# Engineering a Minibinder for a MarR Family Regulator

The target is a MarR family transcriptional regulator from Eubacteriales, possibly a single domain of the full protein. Its binding site is mostly helical, combining a stretch of hydrophobic, polar and basic residues near the N-terminus with helices and loops farther along the chain.

Target sequence: MEIIDTLNLIRSTSLLRKNYANFVNKSLSNSDITLSEFAYLKEVVNCDGVAQDELIRNLSIDKAAATRIAQSLEKKEIIRRVRNKNNKRFFNVFLTDEGHKYADFIKQTLNDFYKVLNNEVSSSDMKTFMTIFKKINGSFEE

The starting design is a helical minibinder of 85 residues: MYEELEKSQREFFEETAEEAKGGSPEEKNRAELIILIAVVQVIDEQRKKVFSDPDADKKEYQEFFKFEQNIIDLGIEFVKKIEKQ

Backbone model:
């Protein structure tokens, strides 16, 4: 029974992620960026100049993947990477002027997704859900 | 591509369930844990491939999420089978 309950929890979180991804992809249909690039940019929007290592950790991707996504975004002139002067193995990632235009798009897309959820779930219940979910995830950080 | 992986996982779950047939509660629980771990591992491997590709489009994400759902449903199917046998 506990194994089935765990699988059902994984299934429910998978469905939420699928609905989010589908929503974002629909918003991206008139955009030059992909879902992986959207996820990368969201991290830079949250923290302009974020260290590449922190970004890799937050996205749960490997360094090669992060590099490929970053190169694609640099080619599109959306981000710029600056090598750390004290440790040349590290990059800090910044939005360009064009990248700041995508920041508004990213924020609006996320806000629109929240509005869809808020039609079904009150803001109070959403805050409770987020608190519970944070506690659940925190139990594995130790 | 996912069809072959789904078929392979079904075969593995079938073998796992068969090995647990007539087993103690502890042997059945071990088989169920094996299935859970396999579900998590195969999904994580495929997620990394899709989410690391800057060229992945809507169709690729849709196919991955369908695969993810199918593997989880398959895991639930065989865990229930083990509990009933």
């Amino acid at each position: 029974m506990e194994i089935i309950d765990t699988l059902n929890l994984i299934r429910s979180t998978s469905l939420l992620r699928k609905n989010y991804a589908n929503f974002v992809n629909k918003s991206l249909s008139n955009s030059d960026i992909t879902l992986s690039e959207f996820a990368y940019l969201k991290e830079v929007v949250n923290c302009d100049g974020v260290a590449q290592d922190e970004l890799i950790r937050n996205l749960s991707i490997d360094k090669a993947a992060a590099t490929r996504i970053a190169q694609s975004l640099e080619k599109k002139e959306i981000i710029r990477r600056v090598r750390n002067k004290n440790n040349k193995r590290f990059f800090n990632v910044f939005l360009t002027d064009e990248g700041h235009k995508y920041a508004d798009f990213i924020k609006q897309t996320l806000n629109d997704f929240y509005k869809v959820l808020n039609n079904e779930v009150s803001s109070s219940d959403m805050k409770t859900f987020m608190t519970i979910f944070k506690k659940i995830n925190g139990s594995f950080e130790e | 591509m996912y069809e072959e992986l789904e078929k392979s996982q079904r075969e593995f779950f079938e073998e796992t369930a068969e090995e647990a047939k007539g087993g103690s509660p502890e042997e059945k629980n071990r088989a169920e844990l094996i299935i859970l771990i396999a579900v998590v591992q195969v999904i994580d491997e495929q997620r990394k491939k899709v989410f690391s590709d800057p060229d992945a489009d809507k169709k690729e994400y849709q196919e991955f999420f369908k695969f993810e759902q199918n593997i989880i449903d398959l895991g639930i199917e065989f865990v229930k089978k083990i509990e009933k046998q």

All structures and binding outcomes described here come from computational prediction rather than experiment. Each variant is built on, and compared with, the best design so far, called the reference.

## Variant 1

Mutating binder Ile72 to Thr is predicted to destabilize the complex greatly, so the starting design remains the reference. Ile72, on helix 3, rests against target Ile10 and Arg11. Threonine is smaller and more polar, and probably covers this patch poorly, although the variant yields no reliable bound structure to inspect.

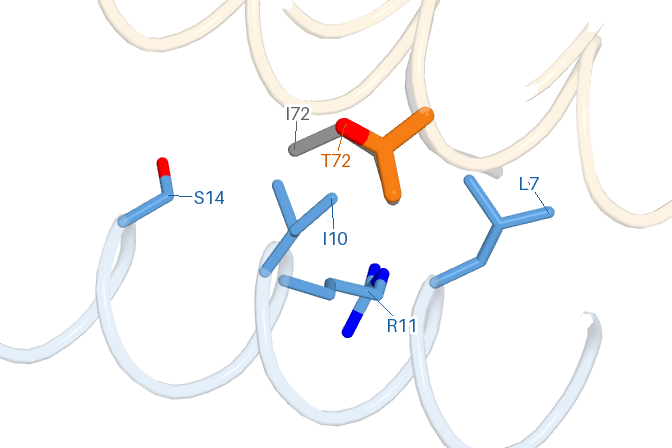
Binder Ile72 to Thr near target Leu7, Ile10, Arg11 and Ser14, with the old side chain gray, the new one orange and target residues blue. In every panel, a dashed line is a polar contact in that particular model; a bond that most other predictions lack is treated as absent in the text.

## Variant 2

The binder mutations Leu33 to Glu, Pro54 to Ile and Tyr61 to Gln together have a positive predicted effect, and all enter the reference.

In the binder's loop, Pro54 touches target Arg68, Ile69 and Ser72 and makes a backbone hydrogen bond to target Thr34. Ile54 instead lies against target Glu37 and Ile69. On helix 3, Gln61 trades the tyrosine's contacts with target Leu35 and Ser36 for a hydrogen bond to target Asn25. On helix 2, Glu33 only grazes target Ile3, which leucine covers.

Binder Phe51 also gains contact with target Leu35, and binder Gln62 with target Asn22. This end of the interface appears to settle differently, but no single mutation can be credited.

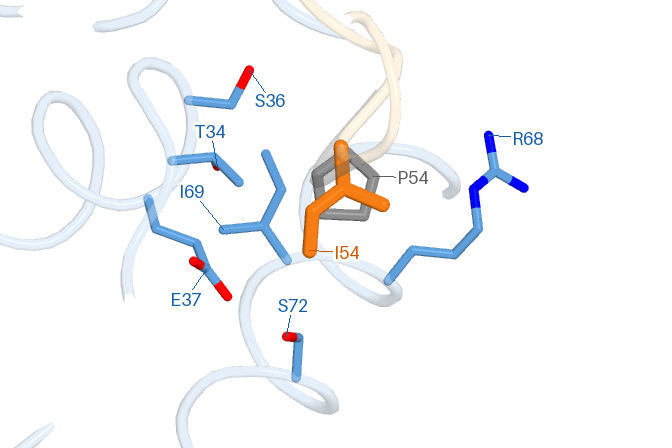
Binder Pro54 to Ile among target Thr34, Glu37, Arg68, Ile69 and Ser72.

## Variant 3

Changing binder Arg47 to Gly, Phe65 to Asp and Gln69 to Ala is predicted to be very harmful, and the reference stands. On helix 3, Phe65 lies across target Lys18 and Ala21. Aspartate forms a salt bridge with target Arg17 but leaves target Ala21, while Ala69 cannot reach target Leu15. Gly47 removes a like charge near target Arg17, yet may loosen helix 2. Lost packing plausibly outweighs the improved charge pairing.

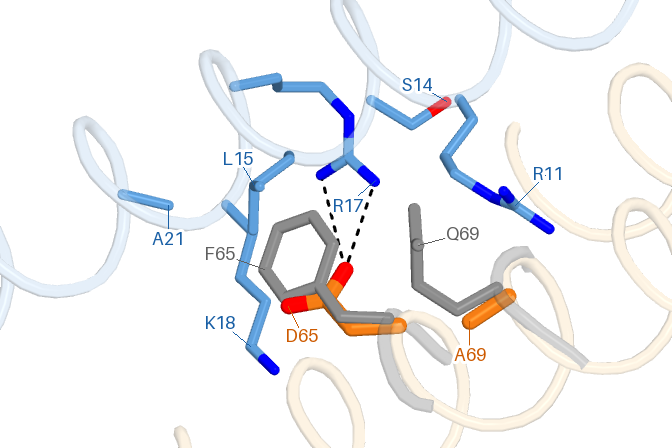
Binder Phe65 to Asp and Gln69 to Ala beside target Leu15, Arg17, Lys18 and Ala21.

## Variant 4

With binder Glu32 to Leu, Ile72 to Asp and Asp73 to Glu, the predicted effect is negative, and none is kept. Leu32 touches target Ile3 just as glutamate does. Asp72 gains a hydrogen bond to target Ser14 but gives up target Ile10, and Glu73 loses the salt bridge to target Arg11 despite retaining its charge. Either loss could matter, and the first agrees with variant 1 in suggesting that position 72 needs a hydrophobic residue.

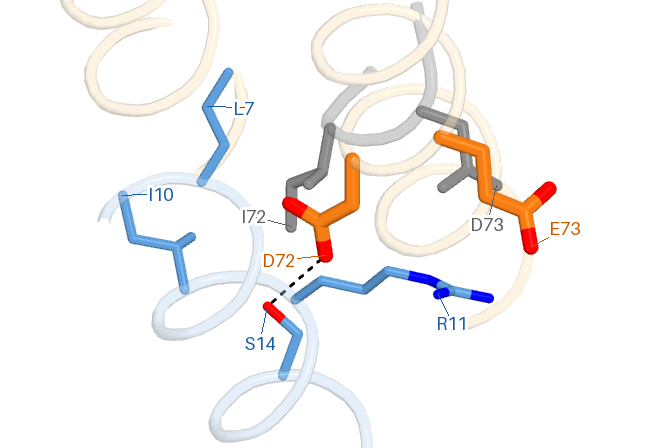
Binder Ile72 to Asp and Asp73 to Glu near target Ile10, Arg11 and Ser14.

## Variant 5

Binder Ile76 to Val is predicted to be harmless but offers no clear gain, so isoleucine stays. Both side chains reach from helix 3 to target Leu7, although binder Val79 loses touch with that leucine. Valine apparently preserves enough nonpolar surface.

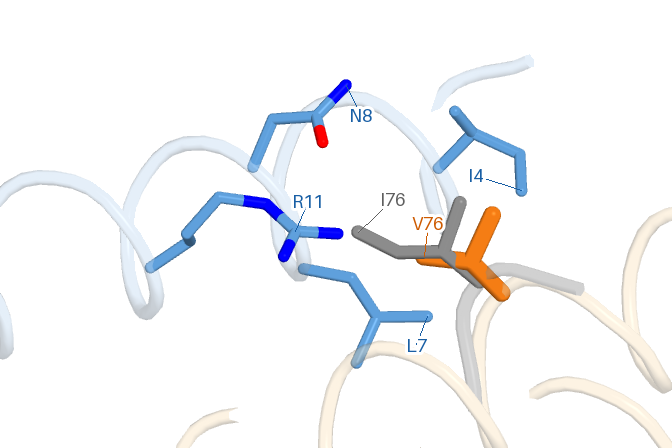
Binder Ile76 to Val beside target Ile4, Leu7, Asn8 and Arg11.

## Variant 6

The charge reversal of binder Lys58 to Glu is predicted to stabilize the complex and joins the reference. This helix 3 position still meets target Asn25 but loses a hydrogen bond to its backbone, so the contacts do not explain the gain. One possibility is that a negative charge better suits a target helix bearing Arg17 and Lys18.

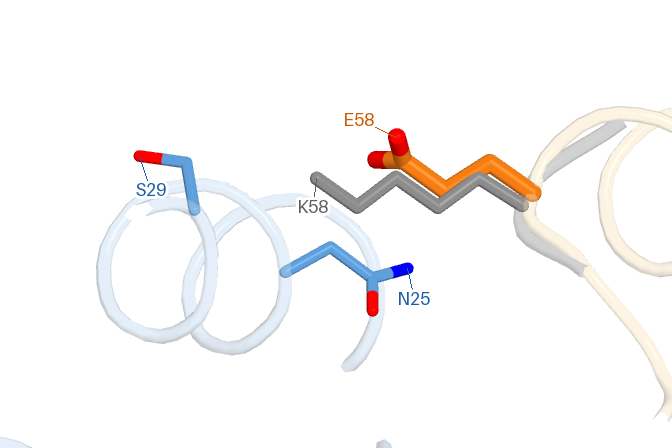
Binder Lys58 to Glu near target Asn25 and Ser29.

## Variant 7

Mutating binder Ile43 to Tyr is predicted to be harmful, and the reference is unchanged. Ile43, on helix 2, has no consistent target partner, whereas the larger tyrosine reaches target Ile10. The contacts offer no reason for the decline, a reminder that added contact need not improve a design.

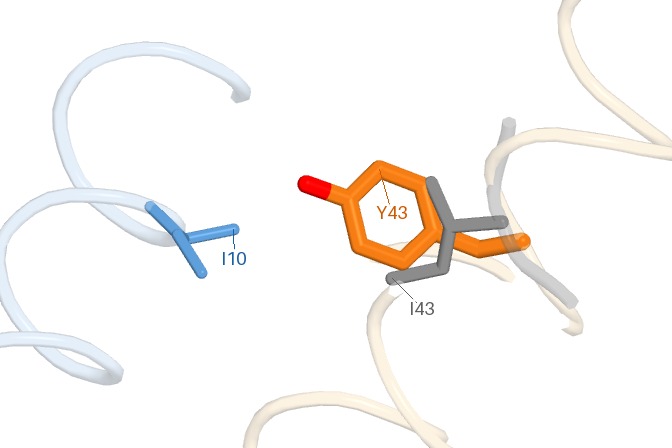
Binder Ile43 to Tyr beside target Ile10.

## Variant 8

For binder Phe51 to Met, the predicted effect is negative, and phenylalanine is retained. Its ring, near the end of helix 2, sits against target Leu35, while methionine merely brushes target Ser36 and Ile61. Binder Ser52 and Ile54 also lose contacts. A rigid ring may hold this region in place better than a flexible chain.

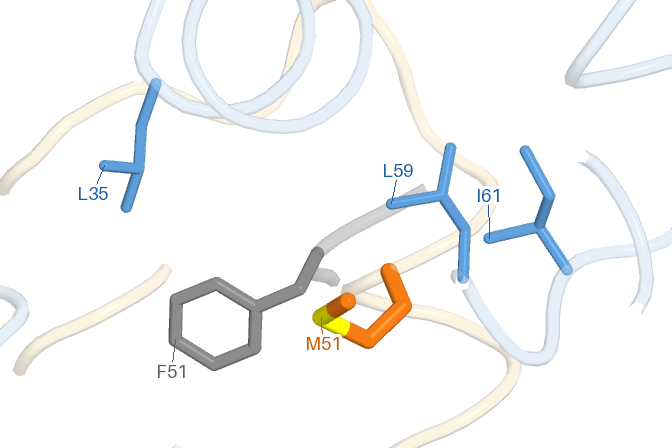
Binder Phe51 to Met among target Leu35, Leu59 and Ile61.

## Variant 9

Combining binder Ile54 to Phe, Gln62 to Asp and Glu68 to Ser is predicted to destabilize the complex strongly, and the set is discarded. Position 54 shifts from target Glu37 and Ile69 to target Arg68 and Ser72. Asp62 exchanges a hydrogen bond to target Asn22 for a salt bridge with target Lys18, and the short Ser68 loses the hydrogen bond to target Ser14. Binder Phe51 also leaves target Leu35, so the decline may have several sources.

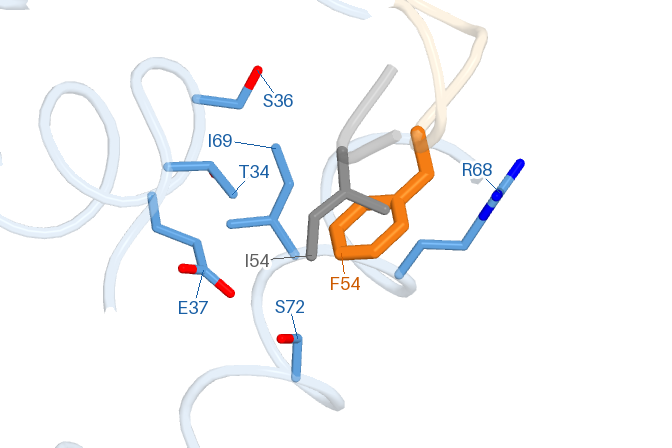
Binder Ile54 to Phe near target Glu37, Arg68, Ile69 and Ser72.

## Variant 10

Binder Ser52 to Gln with Glu68 to Leu has a strongly negative predicted effect, and the reference holds. At the end of helix 2, Gln52 replaces contact with target Ile61 with a backbone hydrogen bond to target Arg68. Binder Leu68 still touches target Ser14 but cannot hydrogen-bond to it. Variant 9 loses the same bond, which suggests that it matters, though neither variant isolates it.

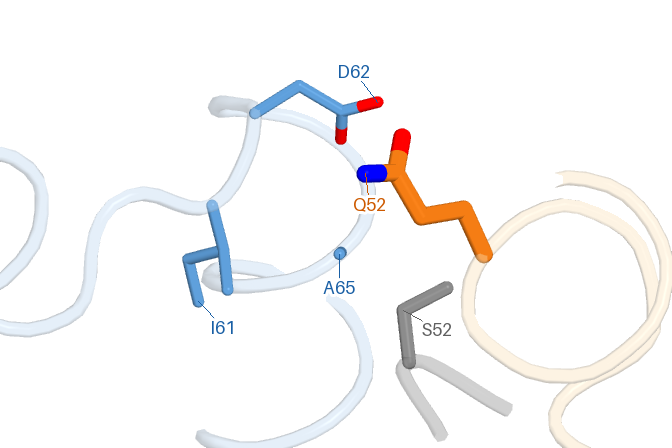
Binder Ser52 to Gln beside target Ile61, Asp62 and Ala65.

## Variant 11

Changing binder Lys48 to Arg is predicted to be neutral, and lysine stays. Lysine scarcely reaches target Ser60 from helix 2, whereas arginine donates a hydrogen bond to its backbone. Such a bond may gain little over bonding to water.

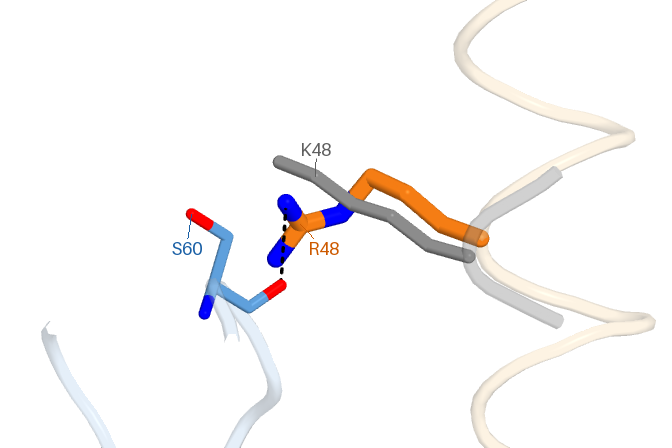
Binder Lys48 to Arg near target Ser60.

## Variant 12

Together, binder Ser52 to Gly and Gln62 to Asn are predicted to be helpful, and this variant becomes the reference. Gly52 only skims target Ile61, against which serine rests, and the shorter Asn62 preserves the hydrogen bond to target Asn22. Binder Gln61 now touches target Leu35, and binder Phe65 reaches target Arg17. Smaller side chains may let their neighbors seat more closely, but their separate contributions are unknown.

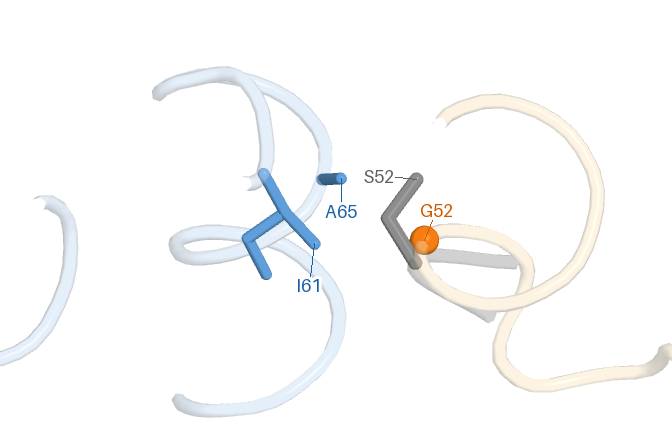
Binder Ser52 to Gly beside target Ile61 and Ala65.

## Variant 13

Binder Phe65 to Asp and Gly75 to Ile are jointly predicted to destabilize the complex severely, and neither is adopted. In the reference, Phe65 spans target Arg17, Lys18 and Ala21, and Gly75 just grazes target Leu7. The variant has no dependable bound arrangement, so lost aromatic packing and crowding by isoleucine are only possible explanations.

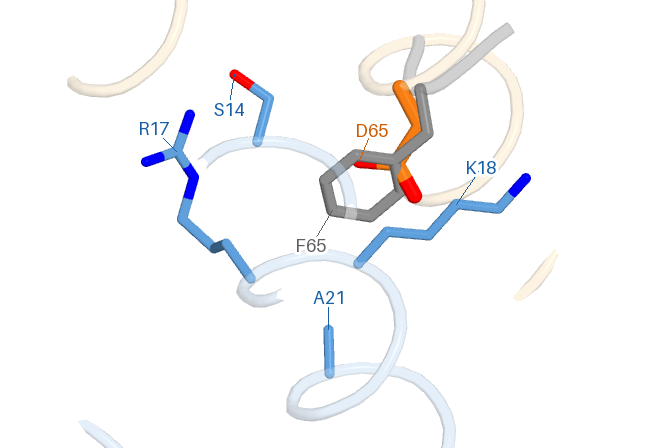
Binder Phe65 to Asp near target Ser14, Arg17, Lys18 and Ala21.

## Variant 14

For binder Arg47 to Gly, Glu58 to Lys and Gln69 to Ala, the predicted effect is strongly negative, leaving the reference in place. In the current reference, Arg47 hydrogen-bonds to target Ser60, while Gln69 bonds to target Arg11 and Ser14 and touches target Leu15. Glycine and alanine supply none of these contacts. Lys58 reverses the favorable mutation of variant 6 and hardly meets target Asn25. Each change could contribute.

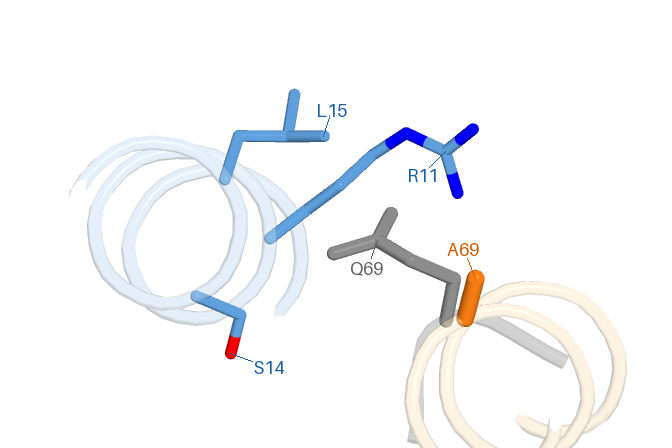
Binder Gln69 to Ala beside target Arg11, Ser14 and Leu15.

## Variant 15

Mutating binder Glu15 to Ser, Ala17 to Arg and Ile43 to Tyr is predicted to make little difference, and the reference is kept. The helix 1 positions, 15 and 17, have no lasting target contact before or after. Tyr43 again meets target Ile10, without the net penalty of variant 7, perhaps because the reference or the accompanying mutations differ.

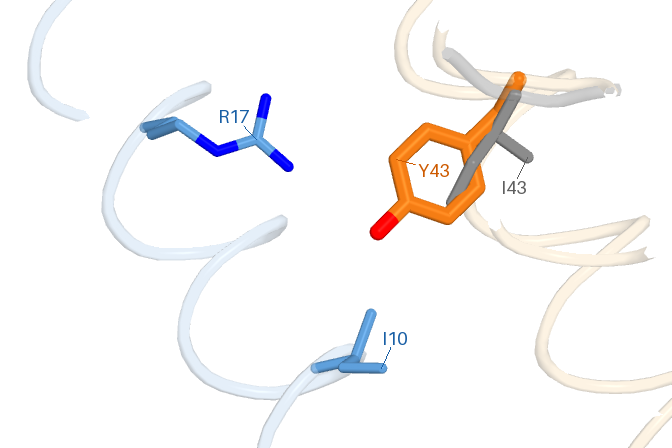
Binder Ile43 to Tyr near target Ile10 and Arg17.

## Variant 16

Binder Glu32 to Ala, Ile35 to Val and Ile43 to Tyr are predicted to be harmless together, but do not displace the reference. All lie on helix 2. Ala32 maintains contact with target Ile3, position 35 still has no regular partner, and Tyr43 rests on target Ile10. The acidic group of binder Glu32 seems dispensable here.

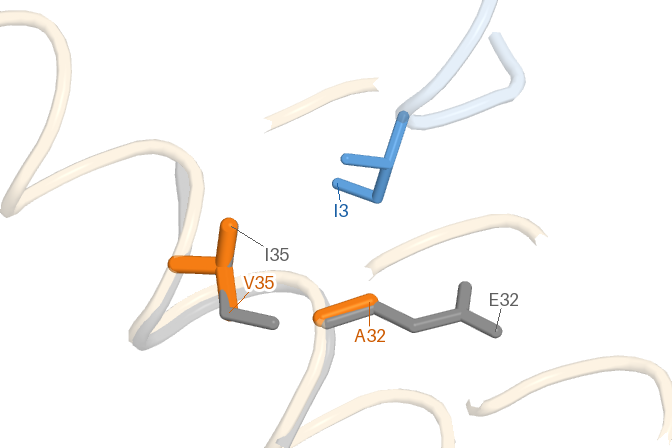
Binder Glu32 to Ala and Ile35 to Val with target Ile3.

## Variant 17

Changing binder Glu58 to Tyr is predicted to destabilize the complex, so glutamate remains. Both residues lie against target Asn25, and the contacts alone do not explain the result. Glutamate outperforms both lysine and tyrosine here, consistent with a preference for negative charge.

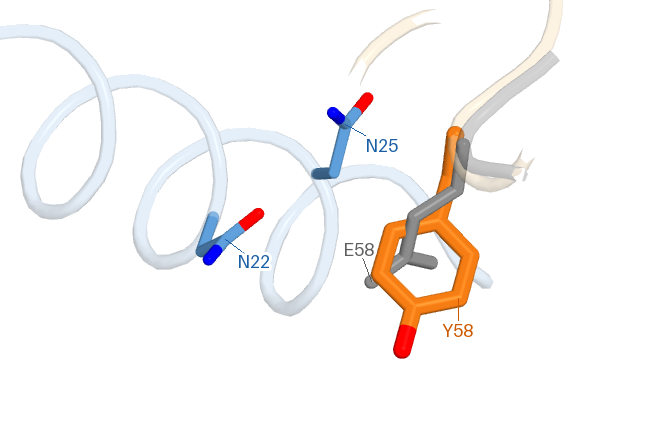
Binder Glu58 to Tyr beside target Asn22 and Asn25.

## The final design

The best design is variant 12, predicted to form a far more stable complex than the starting design. It carries Leu33 to Glu, Ser52 to Gly, Pro54 to Ile, Lys58 to Glu, Tyr61 to Gln and Gln62 to Asn.

Final sequence: MYEELEKSQREFFEETAEEAKGGSPEEKNRAEEIILIAVVQVIDEQRKKVFGDIDADEKEQNEFFKFEQNIIDLGIEFVKKIEKQ

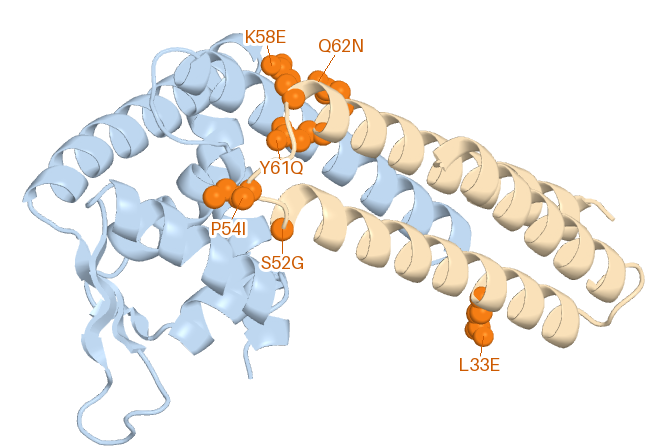
The final complex, with the target pale blue, the binder pale orange and side chains that differ from the start as orange spheres.

## What this target asks of a binder

The predictions favor hydrophobic cover along the target's N-terminal helix. Binder Leu36, Val39, Ile76 and Val79 meet the patch around target Ile3 and Leu7, and binder Ile72 meets target Ile10. Aromatic rings suit binder position 65, across target Arg17, Lys18 and Ala21, and binder position 51, against target Leu35.

Around this core, the favored design supplies polar groups of suitable reach. Binder Glu68 and Gln69 bond to target Ser14, Asp73 to target Arg11, Gln61 to target Asn25, Asn62 to target Asn22, and Arg47 to target Ser60. Support for these, and for binder Gly52 and Ile54, comes from combined mutations, whereas the preference for Glu58 is tested in isolation.

The predictions argue against small polar or acidic residues at binder positions 65 and 72, methionine at 51, and removing the hydrogen-bonding groups at 68 and 69. In these models, a new salt bridge or hydrogen bond is no dependable substitute for lost hydrophobic packing.